# Side-chain preferences at a nanobody interface with a Chloroflexota cupin

The target is a cupin domain-containing protein from Chloroflexota. Its site spans β-strands and adjoining loops, where small aliphatic residues and threonines lie among aromatic and charged side chains.

Target sequence: MTPILYPNWKEKVVFSAAGPQPQTLVETDKFKAVLVGLEAGQKIPQHPAPIAVYHFLEGTGWMIVNGERFAVAPGVTVVAPHGAKRGVEAETRIAFLGVHGSSGQ

Starting nanobody (VHH) sequence: QVQLQESGGGLVQPGGSLRLSCAASGSTSDIALMGWYRQAPGKQRELVAAIDTGGRASYADSVKGRFTISRDNAKNTVYLQMNSLKPEDTAVYYCTAIVLSASKRYWGQGTQVTVSS

Here is the predicted structure of the unmutated complex.
Amino acid sequence: MTPILYPNWKEKVVFSAAGPQPQTLVETDKFKAVLVGLEAGQKIPQHPAPIAVYHFLEGTGWMIVNGERFAVAPGVTVVAPHGAKRGVEAETRIAFLGVHGSSGQ
Amino acid sequence: QVQLQESGGGLVQPGGSLRLSCAASGSTSDIALMGWYRQAPGKQRELVAAIDTGGRASYADSVKGRFTISRDNAKNTVYLQMNSLKPEDTAVYYCTAIVLSASKRYWGQGTQVTVSS
Repeated sequence: MTPILYPNWKEKVVFSAAGPQPQTLVETDKFKAVLVGLEAGQKIPQHPAPIAVYHFLEGTGWMIVNGERFAVAPGVTVVAPHGAKRGVEAETRIAFLGVHGSSGQ
Repeated sequence: QVQLQESGGGLVQPGGSLRLSCAASGSTSDIALMGWYRQAPGKQRELVAAIDTGGRASYADSVKGRFTISRDNAKNTVYLQMNSLKPEDTAVYYCTAIVLSASKRYWGQGTQVTVSS
């Protein structure tokens, strides 16, 4: 695997009126990293997934983890445990980096 | 706790202008977002405009180009300049704020805006 450089996340993220369009930065058998953009008012419905780290780059809104609502803004990091249902609700346009495990553990 | 105090509502003729203000007090050190919602009789409360600490604003389609939101972070105060007002803008306007550490949204008591001949 060769090194990959993304010098500006703003050039990689996609915002779409049709809904969130995750952009894969890398996917391996151990983890997947995505860059996600949401327009204001868009949501990612709660869904179960492997352990993940979410780091918010732009915007304000909510991350919901097993029904608990956390306010998010640039610089906020949320860790979702393996199997937790997680979702995102955008108050403004939001961009975040998500890194999650690829295995079911 | 955060308290939100609104001002600037009133009666105005169509085509007129109003400027709403909302000051936050209390535990205000980490207000991430301030904004305005409105509710007309028989309708659900709807977003009008919101602005974050970095100045990024969002607007409902119905007010784009006519309303401008701004924020004074040092005073924890948000402003809504409403130009070219229409009768359909008649509503109670509510100030709102999202506080990061509390993971809560707070609401003001509302201020009436009436656009009528």

All structures and outcomes come from a model's assessment of predicted interfaces, and none is experimentally confirmed. Each variant is compared with the parent, the best design up to that point. Numbering is sequential along each chain, without an antibody scheme. Residues of the cupin are marked "target", and all others belong to the binder.

## 1. p.Arg56Lys and p.Leu100Ala

The combination of p.Arg56Lys in CDR2 and p.Leu100Ala in CDR3 is strongly disfavored by the calculation. In the parent, Arg56 forms a salt bridge with target Glu58 while lying against the like-charged target Arg93, and Leu100 covers target Ala71, Val72, Ala73 and Val76. The variant cannot be placed reliably. Alanine probably leaves this nonpolar patch uncovered, although the edits cannot be separated.

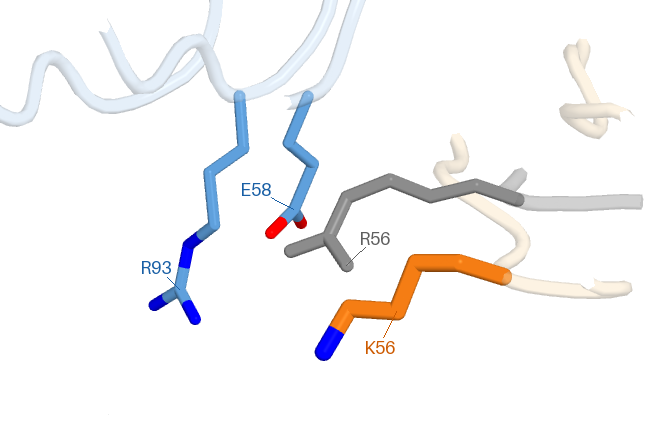
The p.Arg56Lys edit beside target Glu58 and Arg93, with the old side chain gray, the new one orange and target residues blue. In every panel, a dashed line is a polar contact in that particular model; the text follows the consensus of the predictions, so the two can differ.

## 2. p.Ser103Ile

The calculation strongly disfavors p.Ser103Ile in CDR3. Ser103 rests against target Phe70 and hydrogen-bonds to the backbone of target Ala71. Isoleucine removes the hydroxyl and adds branched bulk, either of which could explain why no dependable complex emerges.

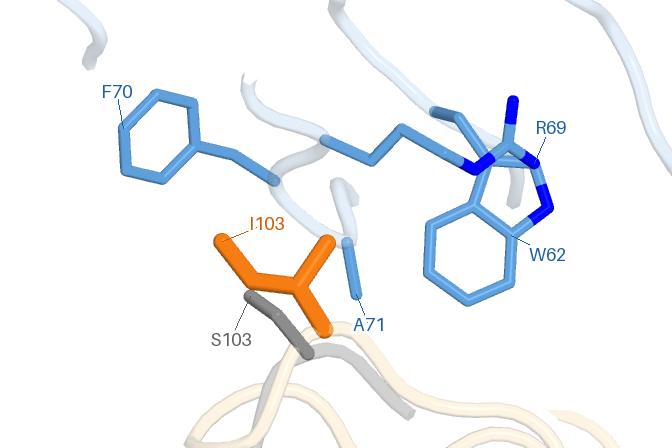
The p.Ser103Ile edit on the parent's pose, near target Phe70 and Ala71.

## 3. p.Ser58Ala and p.Leu100His

Together, p.Ser58Ala in CDR2 and p.Leu100His are heavily disfavored. Ser58 only grazes target Ala40, Glu91 and Thr92, whereas Leu100 is well engaged. A polar imidazole on the nonpolar patch is therefore the likelier cause, but the variant's geometry is too uncertain to tell.

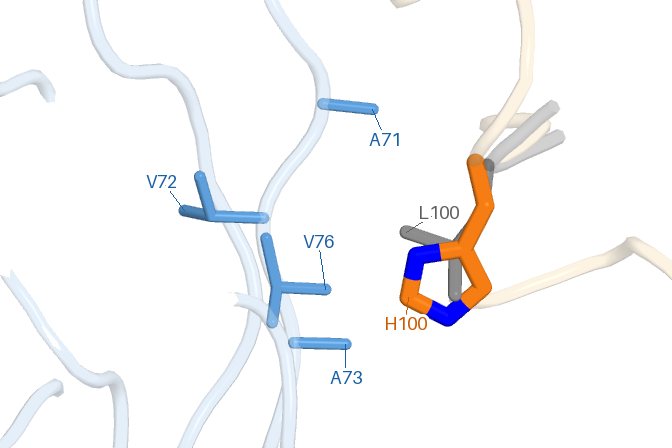
The p.Leu100His edit on the parent's pose, with target Ala71, Val72, Ala73 and Val76.

## 4. p.Arg56Ser and p.Arg105Leu

Pairing p.Arg56Ser with p.Arg105Leu in CDR3 is strongly disfavored. Arg105 lies on target Trp62 and pairs with target Glu91. Neither replacement can preserve its arginine's salt bridge, which may be why the model finds no convincing arrangement.

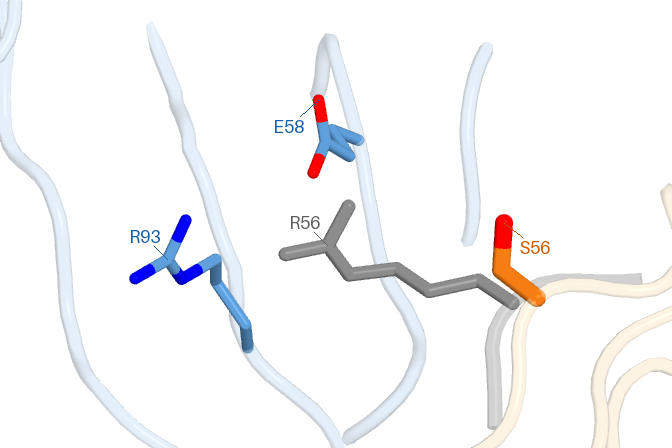
The p.Arg56Ser edit on the parent's pose, beside target Glu58 and Arg93.

## 5. p.Asp52Ser and p.Ile98Trp

The variant carrying p.Asp52Ser in CDR2 and p.Ile98Trp in CDR3 is disfavored by a wide margin. Asp52 brushes target Gly59 and Thr60, while Ile98 fits against target Trp62 and Glu91. An indole may be too large for that space, though there is no trustworthy structure to check.

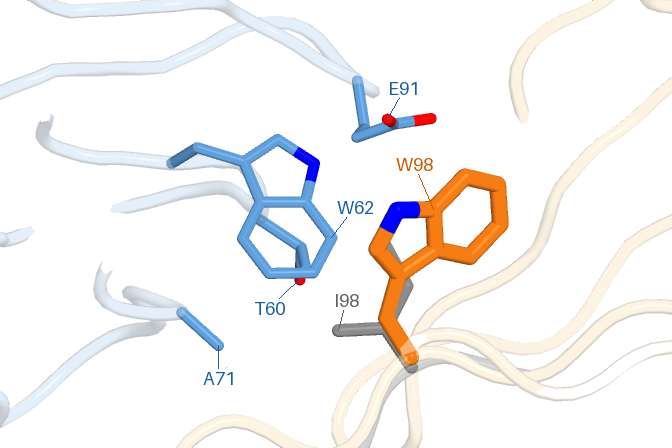
The p.Ile98Trp edit on the parent's pose, near target Trp62 and Glu91.

## 6. p.Ile98Leu and p.Lys104Ile

The calculation heavily disfavors p.Ile98Leu with p.Lys104Ile, both in CDR3. Lys104 has only marginal contact with target Trp62, which Ile98 meets directly, and the variant's placement is unresolved. Leucine keeps the size of isoleucine, so the cost may come from its different branching or from the loss of lysine.

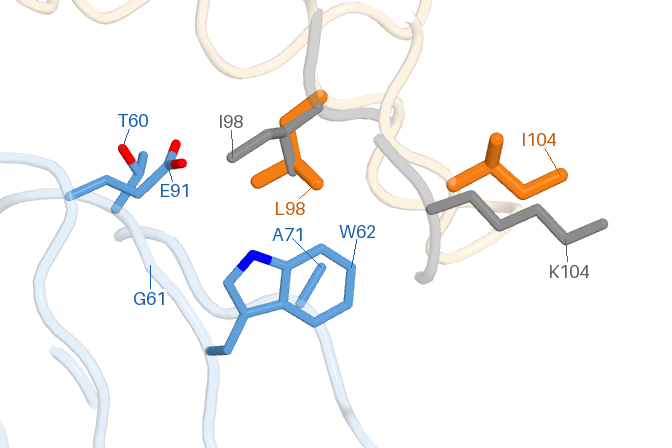
The p.Ile98Leu and p.Lys104Ile edits near target Trp62, Ala71 and Glu91.

## 7. p.Leu33Asn and p.Arg56Leu

Combining p.Leu33Asn in CDR1 with p.Arg56Leu is strongly disfavored. Leu33 sits against target Thr60, Glu91 and Thr92. One edit makes this contact polar and the other removes the salt bridge to target Glu58. Either could account for the lack of a reliable complex.

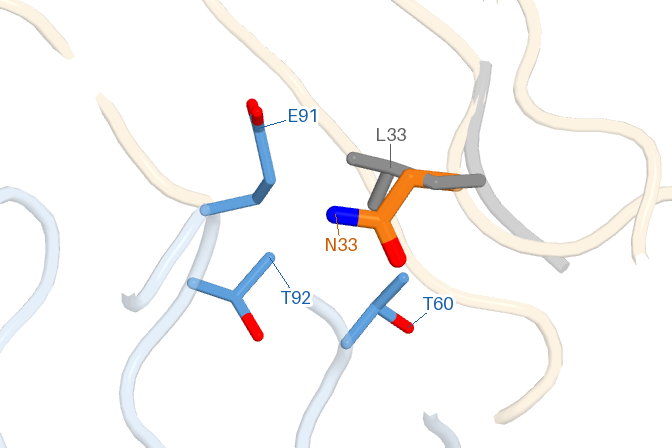
The p.Leu33Asn edit on the parent's pose, with target Thr60, Glu91 and Thr92.

## 8. p.Leu33Tyr and p.Arg105Tyr

Two tyrosine edits, p.Leu33Tyr and p.Arg105Tyr, are jointly disfavored by a large margin. Both original residues contact target Glu91, and the variant has no well-defined position. A ring may crowd the space around Leu33, while neutral tyrosine cannot replace the charge of Arg105.

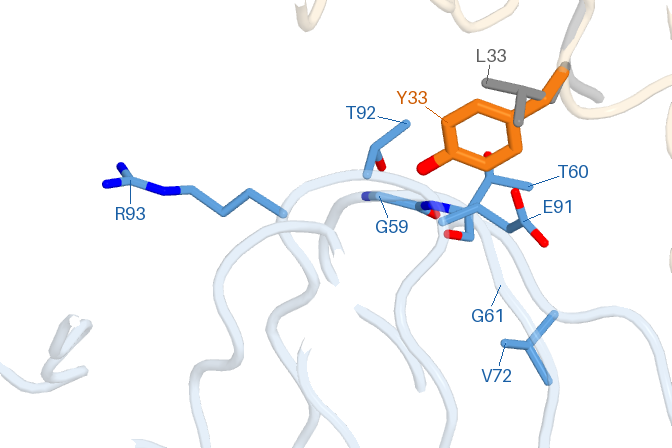
The p.Leu33Tyr edit on the parent's pose, near target Thr60, Glu91 and Thr92.

## 9. p.Val99Ile

The calculation is essentially indifferent to p.Val99Ile in CDR3, and the parent is retained. Both side chains merely skim target Ala71, so the added carbon appears to contribute little.

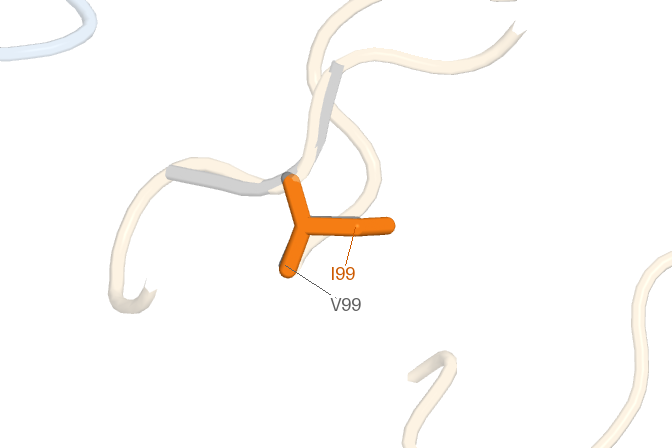
The p.Val99Ile edit, with no target residue near enough to draw.

## 10. p.Asp52Asn and p.Ser103Ala

With p.Asp52Asn and p.Ser103Ala, the design is strongly disfavored. Asparagine removes a charge near target Gly59 and Thr60, alanine removes the hydroxyl near target Ala71, and no credible docking remains. As both small and large replacements of Ser103 accompany poor outcomes, its hydrogen bond plausibly matters, although p.Asp52Asn may contribute.

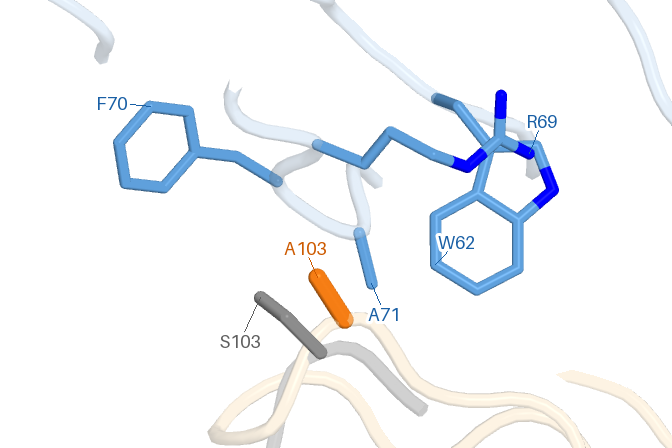
The p.Ser103Ala edit on the parent's pose, near target Phe70 and Ala71.

## 11. p.Ala32Val and p.Ala102Glu

Together, p.Ala32Val in CDR1 and p.Ala102Glu in CDR3 are favored by the calculation, and both enter the parent. Ala32 scarcely reaches target Thr60 and Ala73, whereas the larger valine settles against both. Asp52 and Arg56 also gain contact with target Thr92, including a hydrogen bond from Asp52. Position 102 has no stable target contact before or after, so improved filling by valine is the simpler inference, although it is not tested alone.

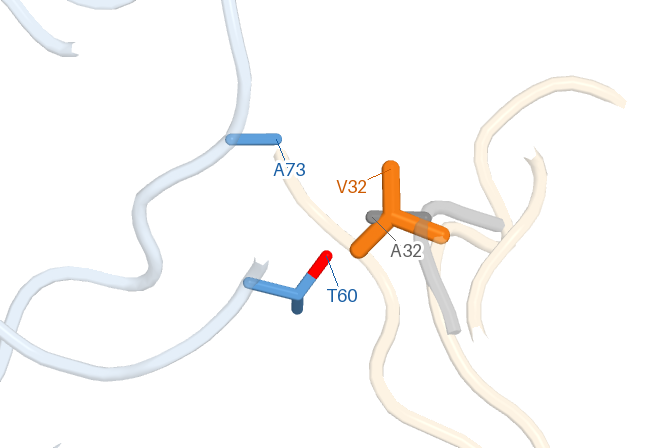
The p.Ala32Val edit with target Thr60 and Ala73.

## 12. p.Arg56Leu

On its own, p.Arg56Leu is favored and is carried forward. Leucine retains the packing against target Glu58, Thr92 and Arg93, and Asp52 now also rests on target Thr60. The salt bridge disappears, but so does the positive charge beside target Arg93, suggesting that neutral packing suits this mixed-charge surface. The result points toward p.Leu33Asn as the liability in variant 7, though the parents differ.

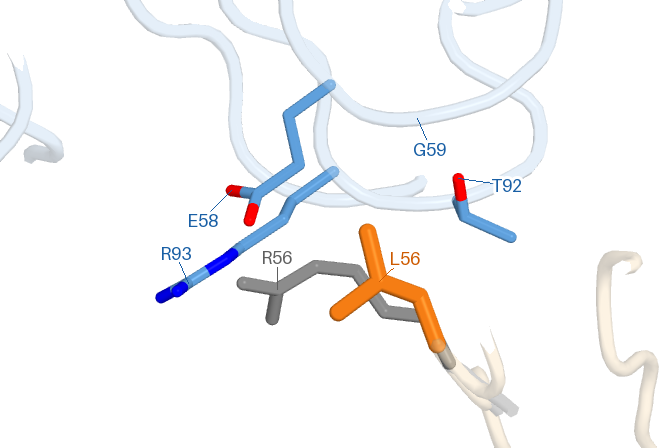
The p.Arg56Leu edit with target Glu58, Gly59, Thr92 and Arg93.

## 13. p.Lys104Leu and p.Arg105Lys

The calculation strongly disfavors p.Lys104Leu with p.Arg105Lys. Position 104 stays peripheral, and Lys105 keeps the salt bridge to target Glu91 while leaning on target Trp62, so local contacts do not explain the outcome. The binder shifts, however, and both Val32 and Asp52 lose their interactions with target Thr60, which may be the cost.

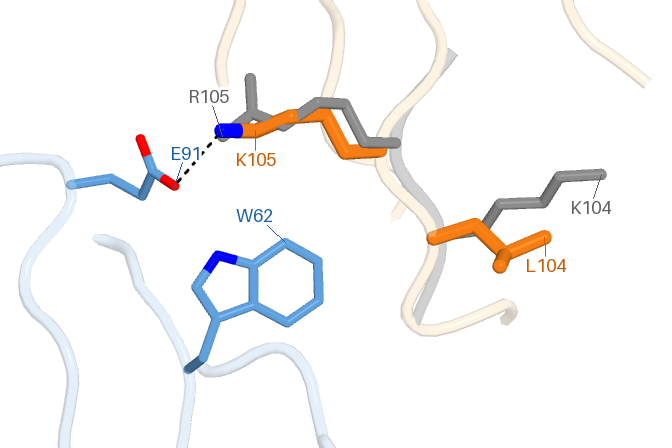
The p.Arg105Lys and p.Lys104Leu edits with target Trp62 and Glu91.

## 14. p.Asp30Ser and p.Ser58Pro

The variant carrying p.Asp30Ser in CDR1 and p.Ser58Pro is favored and becomes the parent. Position 30 makes no persistent target contact in either form. Ser58, by now hydrogen-bonded to the backbone of target Glu91, gives way to a proline that nestles against target Ala40 and Thr92. Elsewhere, Arg105 regains contact with target Trp62, and Leu33 loses contact with target Glu91. Proline's nonpolar ring and restricted backbone may outweigh the lost hydrogen bond, but an effect of p.Asp30Ser cannot be excluded.

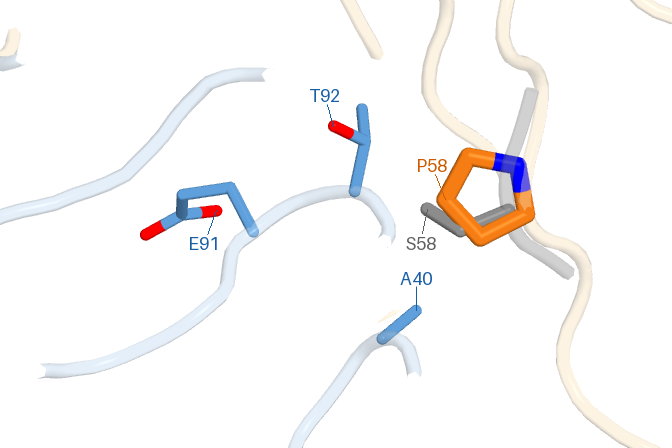
The p.Ser58Pro edit with target Ala40, Glu91 and Thr92.

## 15. p.Pro58Arg and p.Leu100Thr

Introducing p.Pro58Arg and p.Leu100Thr is heavily disfavored. Arg58 still meets target Ala40 and hydrogen-bonds to the backbone of target Glu91, but the shorter, polar Thr100 retains only target Ala71 from its patch. Packing of Asp52 on target Thr60 and of Arg105 on target Trp62 is also lost. Reduced nonpolar coverage is a plausible cause.

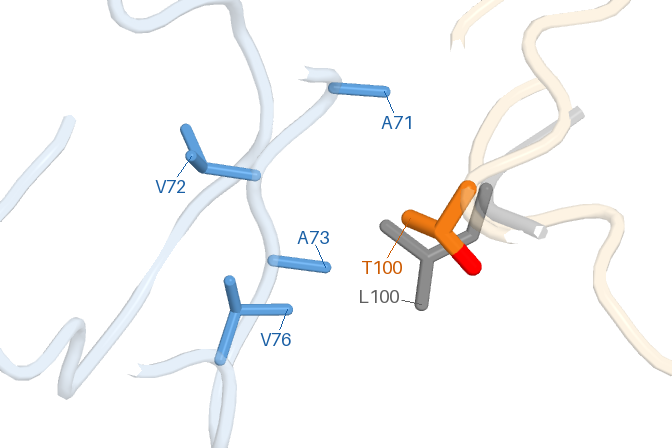
The p.Leu100Thr edit with target Ala71, Val72, Ala73 and Val76.

## 16. p.Ile98Tyr and p.Leu100Val

The pair p.Ile98Tyr and p.Leu100Val is disfavored by a wide margin, and the binder's orientation becomes uncertain. Tyrosine may crowd target Trp62 and Glu91, while valine, although hydrophobic, may be too short to span the patch that leucine covers.

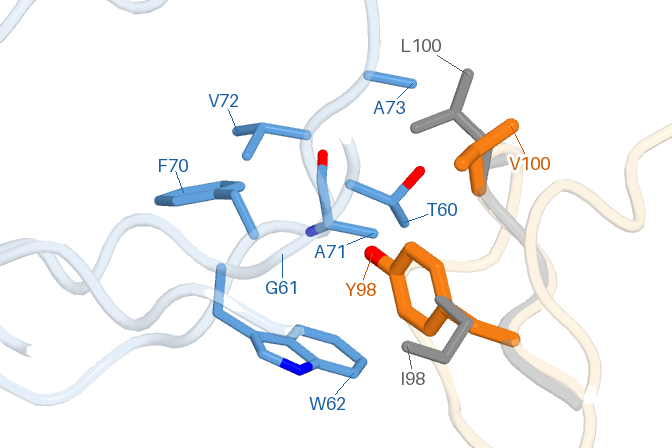
The p.Leu100Val and p.Ile98Tyr edits on the parent's pose, near target Trp62, Ala71, Val72 and Ala73.

## 17. p.Pro58Gly

The single edit p.Pro58Gly is strongly disfavored. Glycine hardly reaches target Ala40 and Thr92, and Asp52 loses its hydrogen bonds to target Thr60 and Thr92. A new hydrogen bond from Tyr37 to target Glu91 does not compensate. Proline may therefore both provide packing and hold CDR2 in position.

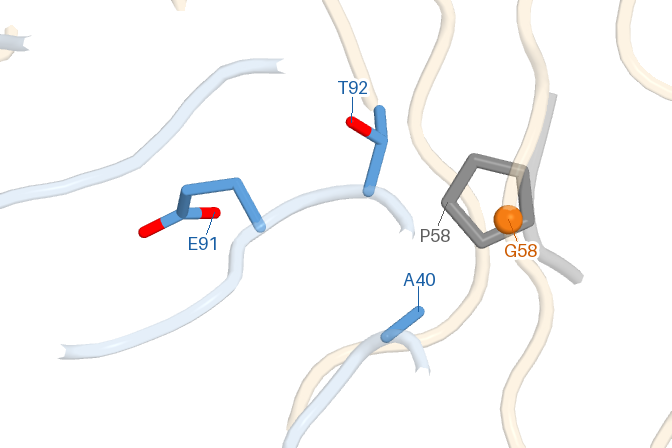
The p.Pro58Gly edit with target Ala40, Glu91 and Thr92.

## 18. p.Leu100Phe

The calculation heavily disfavors p.Leu100Phe. The binder moves, and phenylalanine meets target Pro20, Pro22, Ile44 and His47 instead of leucine's patch. Val32 loses target Thr60 and Ala73, and Arg105 loses target Trp62. Hydrophobicity alone thus seems insufficient at position 100, where shape probably matters too.

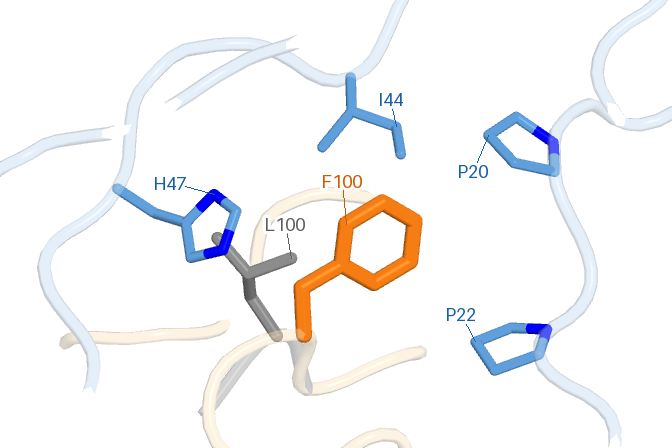
The p.Leu100Phe edit, with the parent laid onto the new pose, near target Pro20, Pro22, Ile44 and His47.

## 19. p.Arg105Trp

Taken alone, p.Arg105Trp is strongly disfavored. Arginine offers a flat group to target Trp62 and a charge to target Glu91. Tryptophan is bulkier and cannot form the salt bridge, which may explain the absence of a reliable complex.

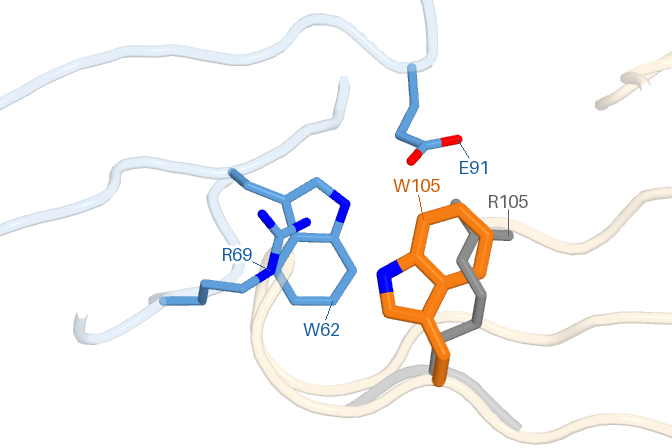
The p.Arg105Trp edit on the parent's pose, with target Trp62, Arg69 and Glu91.

## The resulting design and the target's preferences

The best design overall is variant 14, which carries p.Asp30Ser, p.Ala32Val, p.Arg56Leu, p.Ser58Pro and p.Ala102Glu. The calculation strongly favors it over the starting nanobody and predicts its interface with confidence.

Final sequence: QVQLQESGGGLVQPGGSLRLSCAASGSTSSIVLMGWYRQAPGKQRELVAAIDTGGLAPYADSVKGRFTISRDNAKNTVYLQMNSLKPEDTAVYYCTAIVLSESKRYWGQGTQVTVSS

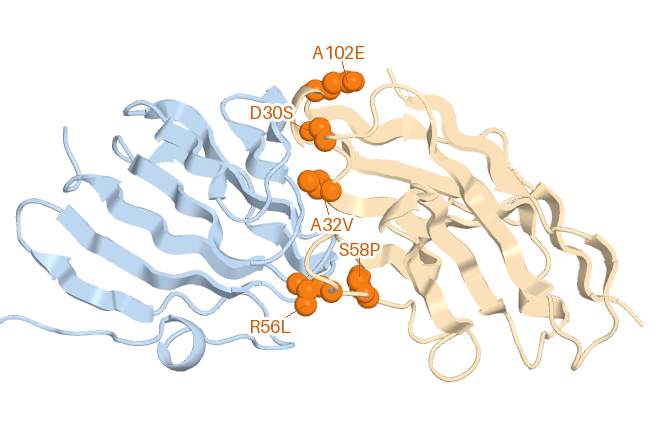
The final complex, with the target pale blue, the binder pale orange and side chains that differ from the start as orange spheres.

In CDR3, the predictions favor keeping the original contacts: Ile98 against target Trp62 and Glu91, Leu100 across target Ala71, Val72, Ala73 and Val76, Ser103 bonded to the backbone of target Ala71, and Arg105 engaging target Trp62 and Glu91. In CDR1 and CDR2, they favor compact nonpolar side chains: Val32 and Leu33 at target Thr60, Leu56 against target Glu58 and Arg93, and Pro58 at target Ala40 and Thr92. Among these, Asp52 supplies hydrogen bonds to both target threonines.

Single edits argue against arginine at position 56, glycine at 58, phenylalanine at 100, isoleucine at 103 and tryptophan at 105. Paired edits suggest, less firmly, avoiding aromatic rings at 33 and 98 and short or polar residues at 100. Overall, the predictions favor closely fitted aliphatic packing around a few well-placed polar contacts.